The target was endoribonuclease RegB from Enterobacteria phage T4.

Target sequence: MTINTEVFIRRNKLRRHFESEFRQINNEIREASKAAGVSSFHLKYSQHLLDRAIQREIDETYVFELFHKIKDHVLEVNEFLSMPPRPDIDEDFIDGVEYRPGRLEITDGNLWLGFTVCKPNEKFKDPSLQCRMAIINSRRLPGKASKAVIKTQ

Starting nanobody: EVQLLESGGGEVQPGGSLRLSCAASGFTISSSHMSWYRQAPGKQREWVSVILSDGSTNYAESVKGRFTISRDNAKNTLYLQMSSLRAEDTAVYYCAKIGLSGTELTYYWGQGTLVTVKP

Predicted structure:
């Protein structure tokens, strides 16, 4: 089997696995959101995250384990999503308004998942969060600005 | 500093009514999601009701039709009107808010108010 054929097979297998896992994760979030009486949201992965798994740069099993814990934090995510989005231009900023940070991070203290909000449009009924980052760093600090952090522990 | 102070608990007969209050300070109550939770003896804390910043409301199935969540923005106070009370409603009731503490999204809790429905 050539190396190009092996990479092609691995890419397709991992893509199917990501799709299946995210279906399950999003079902859990919908159920937890309904049970908590809040609007749901939808999680997406980025091509970059999938490529890192294909290249064996991340432990996708551990990453999925943390994703499966997000159902226990739907109220925190809903609060983040309810914050006013940041305006695109300076003149639209209103003094005294606390705007939503541009990034949400979810962590168990060791693995950090980073998300951005997809811009609203007519096609999406629920807000979407795209995972753009997955890093292992037990010394990572919550930071000082421009993000919100949810701790699963 | 965010503070939540519950009041209005007490003893009531089955079928009776109570109104719980939660006085909020350190933030504007209408700018966030506000919730009621309860904890019965020996059980985990469970969600009861929420009022979202846009004013929409939702309830746990066990209390739908009997409890009403509301707020008075002028008094910065959250309410839970409870009616048709049952023995299983006996619990400490907590007012809750989720918000940023620095960069961390976290729960703020009140101290709780006890509701006892006599058998």
């Amino acid at each position: 089997m050539t190396i190009n054929t092996e990479v092609f097979i691995r890419r397709n297998k991992l893509r199917r696995h990501f799709e299946s896992e995210f279906r399950q994760i999003n079902n859990e979030i919908r159920e937890a959101s309904k049970a908590a009486g809040v609007s749901s949201f939808h999680l997406k992965y980025s091509q970059h995250l999938l490529d890192r798994a294909i290249q064996r740069e991340i432990d996708e099993t551990y990453v999925f384990e943390l994703f499966h814990k997000i159902k226990d934090h739907v109220l925190e995510v809903n609060e983040f999503l309810s914050m006013p989005p940041r305006p695109d231009i300076d003149e639209d900023f209103i003094d005294g308004v606390e705007y939503r940070p541009g990034r949400l991070e979810i962590t168990d203290g060791n693995l950090w998942l980073g998300f951005t909000v997809c811009k609203p449009n007519e096609k999406f009924k629920d807000p979407s969060l795209q995972c753009r980052m997955a890093i292992i760093n037990s010394r990572r600090l919550p930071g000082k600005a421009s993000k919100a952090v949810i701790k699963t522990q | 500093e965010v503070q939540l102070l519950e009041s209005g608990g007490g003893e009531v007969q089955p079928g009776g009514s109570l109104r719980l209050s939660c006085a909020a300070s350190g933030f504007t109550i209408s700018s966030s999601h506000m919730s009621w939770y309860r904890q019965a003896p020996g059980k985990q804390r469970e969600w009861v009701s929420v009022i979202l910043s846009d004013g929409s409301t939702n309830y746990a199935e066990s209390v739908k039709g009997r409890f009403t969540i509301s707020r008075d923005n002028a008094k910065n106070t959250l309410y839970l009107q409870m009616s048709s009370l049952r023995a299983e409603d006996t619990a400490v009731y907590y007012c809750a808010k989720i918000g940023l503490s620095g960069t961390e999204l976290t729960y703020y809790w009140g101290q709780g108010t006890l509701v006892t429905v006599k058998p």

Every structure and binding outcome here was predicted by computation rather than measured.

## Variant 1: S32N+L105F

The nanobody's S32, in CDR1, grazed target E79. Its L105, in CDR3, lay against target F80, A148 and I150 and shared a backbone hydrogen bond with V149. Predicted affinity held steady, so the starting design remained the incumbent. The larger F105 also reached target E76 and E79 but lost that bond, perhaps an even trade. N32 found no lasting partner.

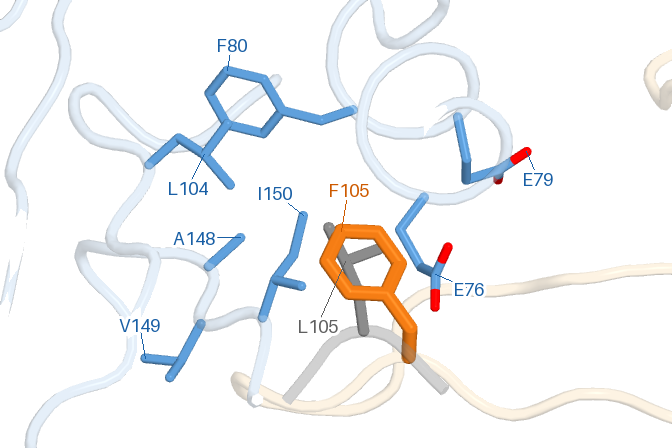
L105F, with the old side chain in gray, the new one in orange and target residues including F80, A148 and I150 in blue. In every panel, a dashed line is a polar contact in that particular model; the text counts only contacts that most of the models share.

## Variant 2: T103Y+Y107H

In CDR3, T103 touched target K144 and hydrogen-bonded to the backbones of P142 and V149, while Y107 rested on target E76. The model saw little difference, and neither mutation was kept. Y103 exchanged the P142 bond for packing and H107 made only faint contact, so gains and losses may have cancelled.

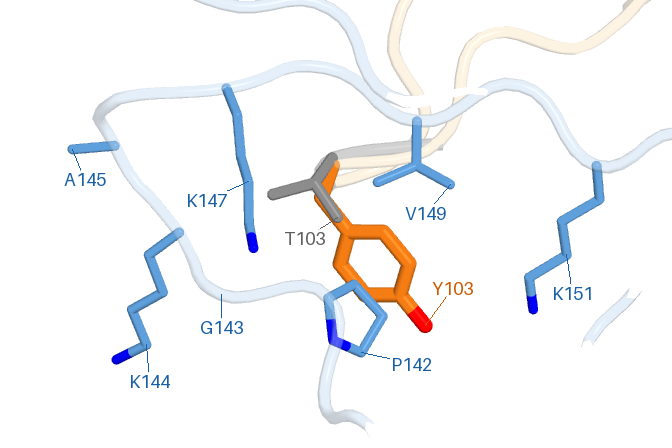
T103Y beside target P142, K144 and V149.

## Variant 3: L52F+T103I

L52, in CDR2, skimmed target V38, while binder T103 held the loop around target P142. The pair was predicted to impair binding and was dropped. No reliable bound arrangement emerged, leaving the cause unclear.

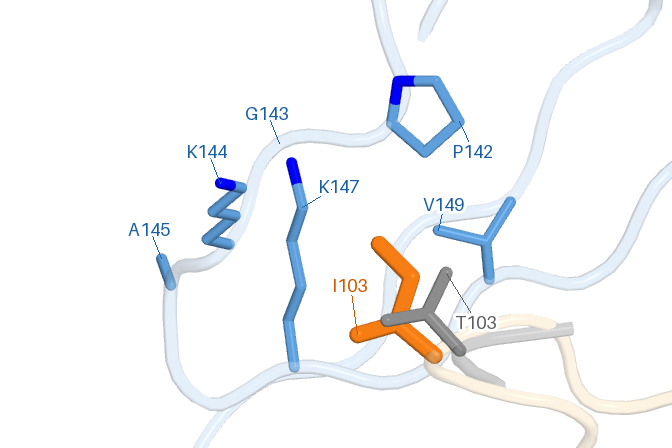
T103I near target P142, K147 and V149.

## Variant 4: T103V+E104D

Next to the loop-binding T103, binder E104 formed a salt bridge with target K151. Expected binding was essentially unchanged, and the incumbent stayed. V103 preserved the backbone bond to target V149 and the shorter D104 preserved the bridge, which probably explains the tolerance.

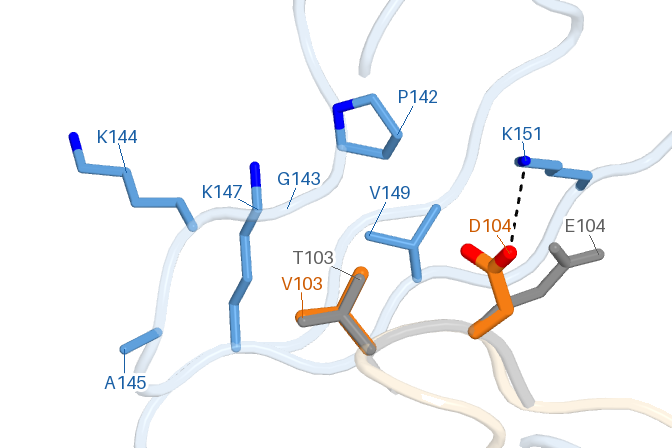
T103V+E104D with target P142, V149 and K151.

## Variant 5: S32R+L105F

Binder S32 scarcely reached target E79, and binder L105 occupied the hydrophobic patch around target F80. Predicted affinity increased, making this the incumbent. R32 formed salt bridges with target E79 and E98, while F105 made the same contacts as in variant 1. That variant differed only in having N32, which points to arginine, probably because its long, positive side chain could reach the acidic surface.

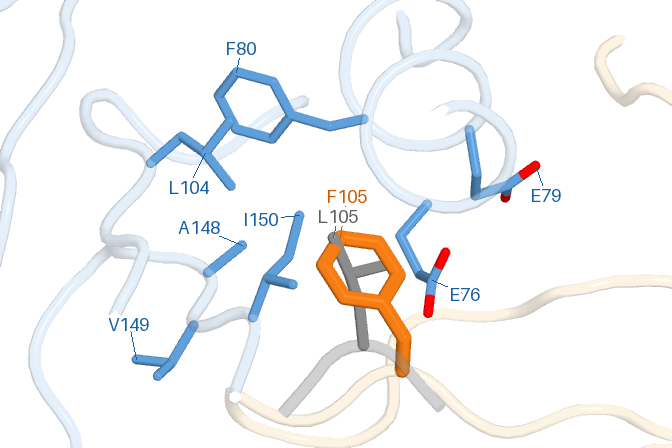
L105F among target E76, E79, F80 and I150.

## Variant 6: L52W+T103V

Binder L52 now leaned on target V38, and binder T103 met target P142, K147 and V149. By the model, this variant was far less likely to bind, and it was discarded. It could not be placed with confidence. Since T103V had been tolerated in variant 4, the bulky tryptophan was the likelier culprit.

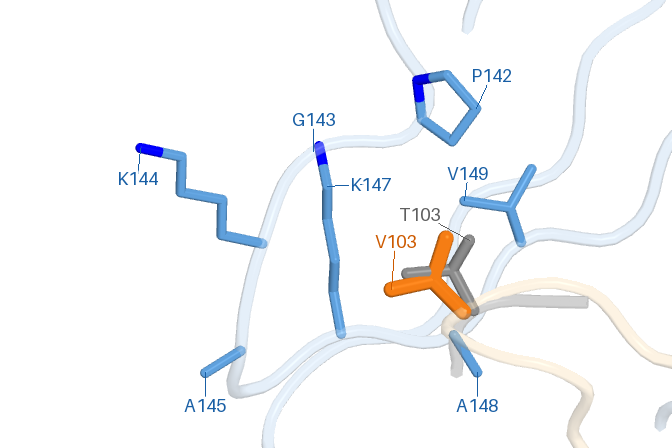
T103V alongside target P142, K147 and V149.

## Variant 7: I98H+F105M

In CDR3, I98 contacted target L75 and E79, and F105 covered the target's F80 patch. The result was expected to be a weaker binder and was set aside. M105 retained the ring's partners, but H98 lost target E79, and contacts with target G37 disappeared. Polar histidine may have suited this spot poorly, though neither mutation was tested alone.

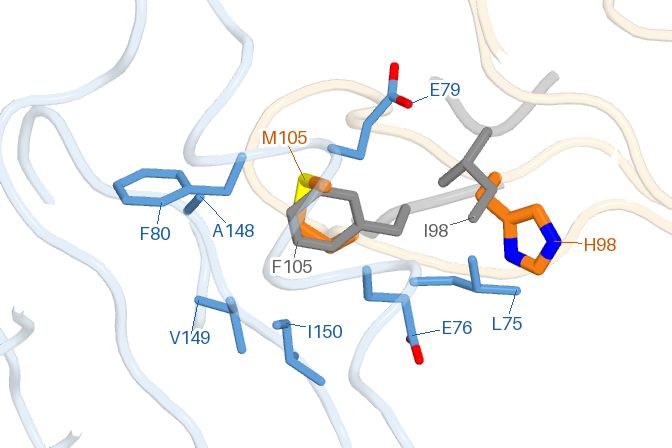
I98H+F105M with target L75, E79, F80 and I150.

## Variant 8: S31N+I98V

S31, in CDR1, had no consistent partner, while binder I98 sat against target L75 and E79. These mutations were predicted to improve binding, and both were carried forward. N31 remained unengaged, V98 kept both contacts, and framework W47 gained a hydrogen bond to the backbone of target A36. The smaller valine may have let the nanobody settle better.

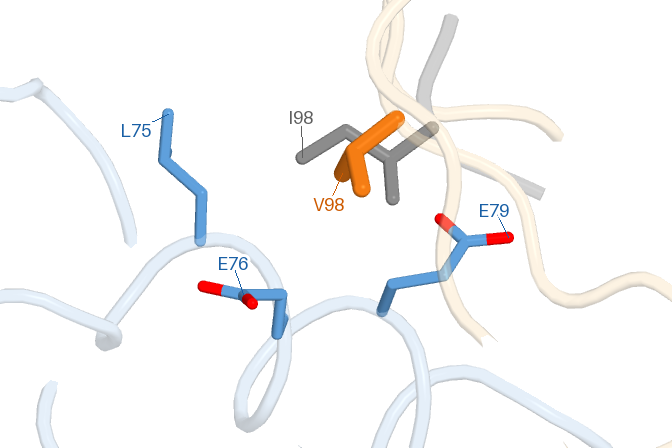
I98V facing target L75, E76 and E79.

## Variant 9: H33Y+T103Y

H33, in CDR1, hydrogen-bonded to target N78 and touched S82, while binder T103 met target P142 and V149. Predicted affinity hardly moved, leaving the incumbent in place. Y33 shifted to target V38 and L75, and Y103 added packing against target G143 and V149, possibly offsetting the lost N78 bond.

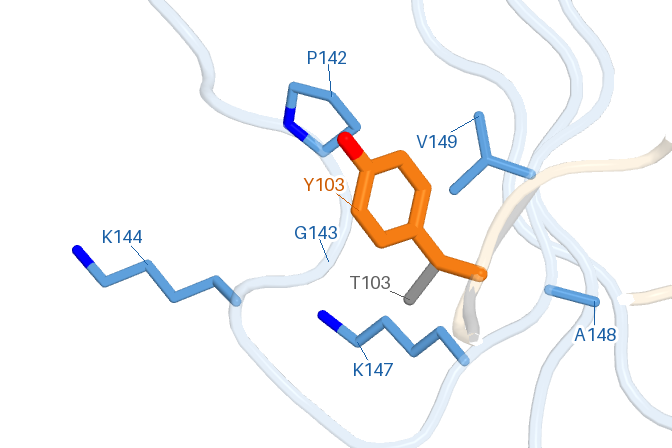
T103Y next to target P142, G143 and V149.

## Variant 10: E104Y+Y107F

Binder E104 paired with target K151, and binder Y107 touched target L75 and hydrogen-bonded to E76. Predicted affinity decreased, so neither mutation survived. Both new rings found surfaces to lie on, but the salt bridge and hydrogen bond were gone, suggesting that packing could not replace them.

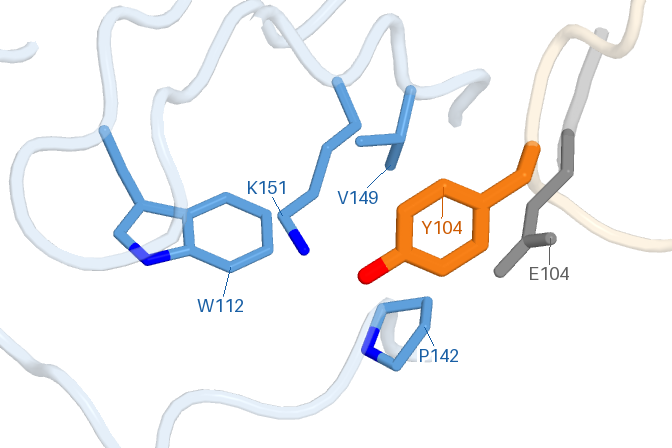
E104Y near target P142, V149 and K151.

## Variant 11: H33Y+T103H

Binder H33 engaged target N78 and S82, and binder T103 held target P142 and V149. The model rated this variant slightly less likely to bind, and the incumbent stood. H103 merely reproduced threonine's contacts, while Y33 moved its hydrogen bond to the backbone of target L75, perhaps a marginally poorer arrangement.

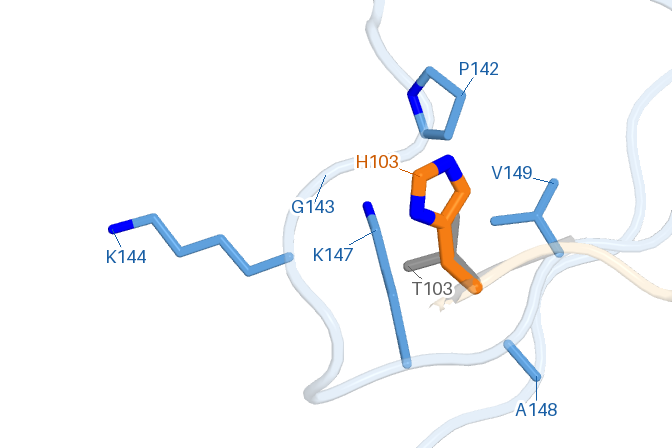
T103H beside target P142, G143 and V149.

## Variant 12: R32S+F105L

Binder R32 bridged to target E98, while binder F105 spanned target E76, E79, F80, L104 and A148 through I150. Restoring the starting residues was predicted to impair binding severely, so R32 and F105 stayed. No dependable complex formed in the model. Losing the charge pair, the broad aromatic contact or both could account for that.

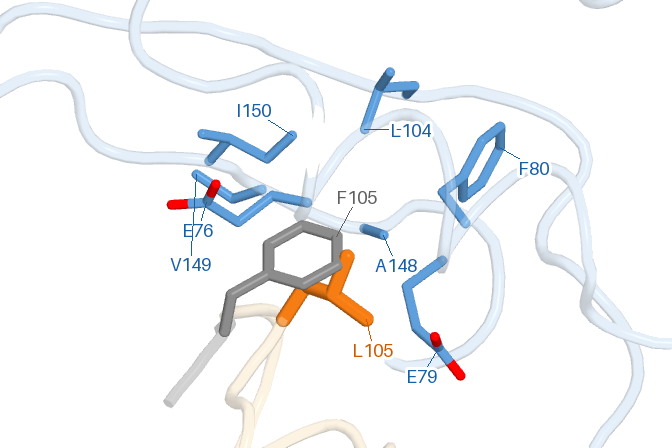
F105L amid target F80, L104, A148 and I150.

## Variant 13: S53Q+V98Y

S53, in CDR2, brushed target S82, and binder V98 nestled against target L75 and E79. Predicted affinity decreased sharply, and the variant was rejected. Its placement was too uncertain to interpret, but tyrosine may have been too large to fit against the target helix.

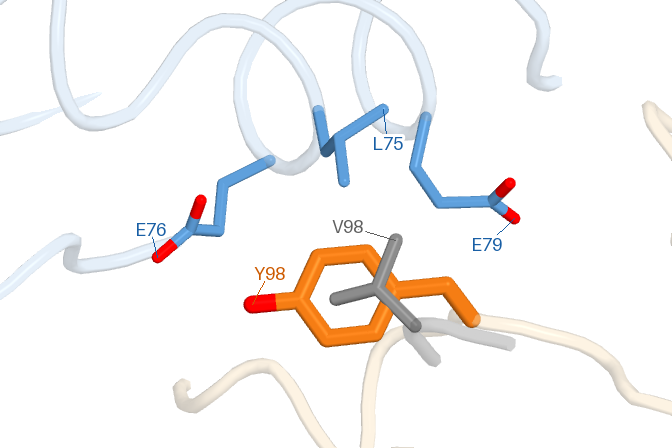
V98Y with target L75, E76 and E79.

## Variant 14: N31G+T103Y

Binder N31 lacked a stable contact, and binder T103 met target P142 and V149. This variant was expected to be a slightly stronger binder and became the incumbent. G31 stayed unengaged, while Y103 spread over target P142, G143, K147 and V149, keeping the backbone bond. That coverage may have helped, but earlier pairs containing T103Y were neutral, so glycine may also have mattered.

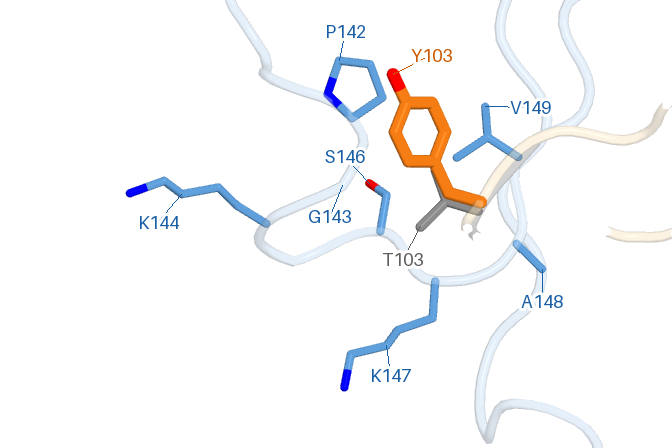
T103Y among target P142, G143, K147 and V149.

## Variant 15: E104L+Y107H

By now binder E104 only grazed target V149, while binder Y107 still held target L75 and E76. Predicted binding stayed level, and the mutations were not adopted. The new leucine lay against target V149 and K151. H107 kept a hydrogen bond to E76, which may be why this pair was tolerated.

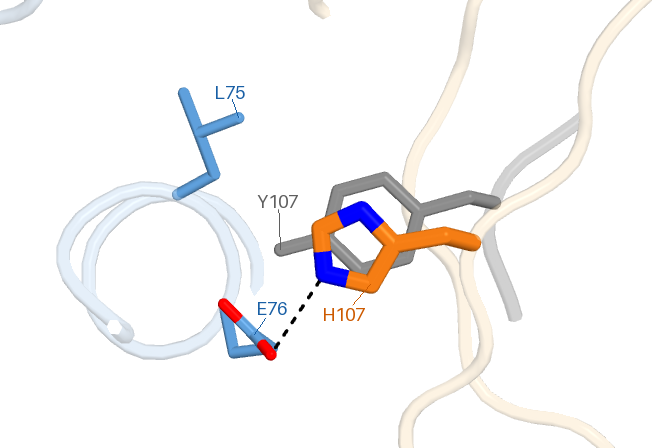
Y107H beside target L75 and E76.

## Variant 16: H33Y+G102D

Binder H33 rested on target N78 and S82, and G102, in CDR3, lay at the edge of target K147. Binding became less likely, by the model, and the incumbent remained. Y33 moved to target V38 and L75, and D102 formed no salt bridge with K147. Binder Y103 also lost its packing on target V149, hinting that replacing the flexible glycine disturbed CDR3.

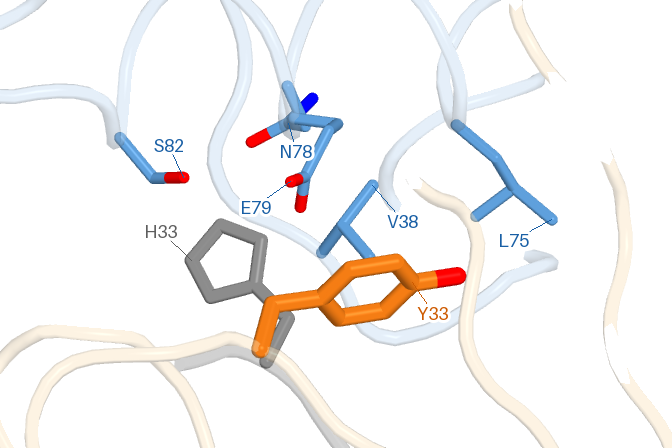
H33Y with target V38, L75, N78 and S82.

## Variant 17: G102Y+F105I

Binder G102 made only glancing contact with target K147, while binder F105 filled the target's F80 patch. The variant was expected to be a much weaker binder and was dropped. With no trustworthy pose, a crowded loop and the loss of the flat ring at 105 were both plausible causes.

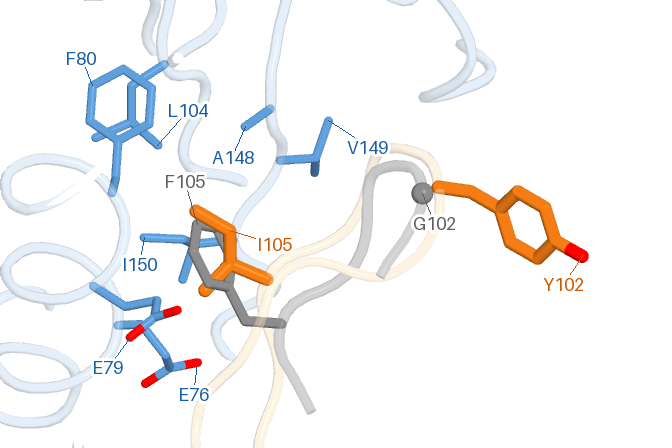
G102Y+F105I with target E79, F80, A148 and I150.

## The final design

The best design was variant 14, carrying S31G+S32R+I98V+T103Y+L105F relative to the start. By the model, it was far more likely to bind than the starting nanobody, with moderate confidence in its interface.

Final sequence: EVQLLESGGGEVQPGGSLRLSCAASGFTISGRHMSWYRQAPGKQREWVSVILSDGSTNYAESVKGRFTISRDNAKNTLYLQMSSLRAEDTAVYYCAKVGLSGYEFTYYWGQGTLVTVKP

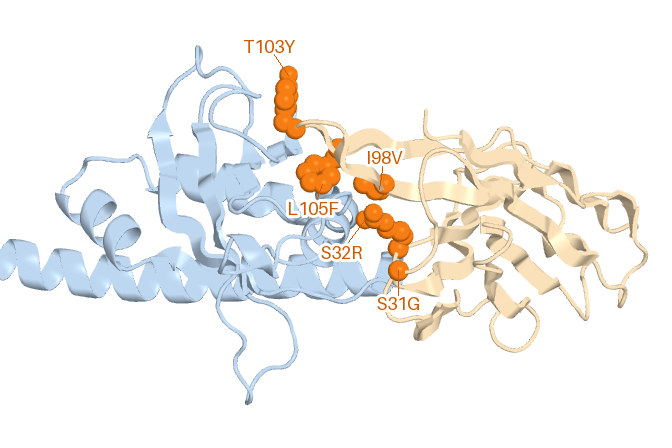
The final complex, with the target in pale blue, the binder in pale orange and side chains that differ from the start as orange spheres.

## What RegB wants from a binder

The predictions favored an interface carried by CDR3: a compact hydrophobic residue at 98 against the target helix, leucine at 100 on target M83, and phenylalanine at 105 between target F80 and I150. Binder position 103 tolerated several side chains that kept the backbone bond to target V149, with tyrosine covering the most surface. At binder 107, a hydrogen-bond donor for target E76 appeared useful.

Outside CDR3, the predictions favored arginine at 32 near the target's acidic residues, although its salt bridges were not among the final contacts. Binder H33 sat on target N78 and S82, while binder W47, V50, L52 and N58 held target A35 through V38.

They argued against large aromatics at binder positions 52 and 98, replacing G102 or F105, and removing the polar contacts at 104 and 107 together. Because mutations came in pairs, each warning about a single position remains an inference.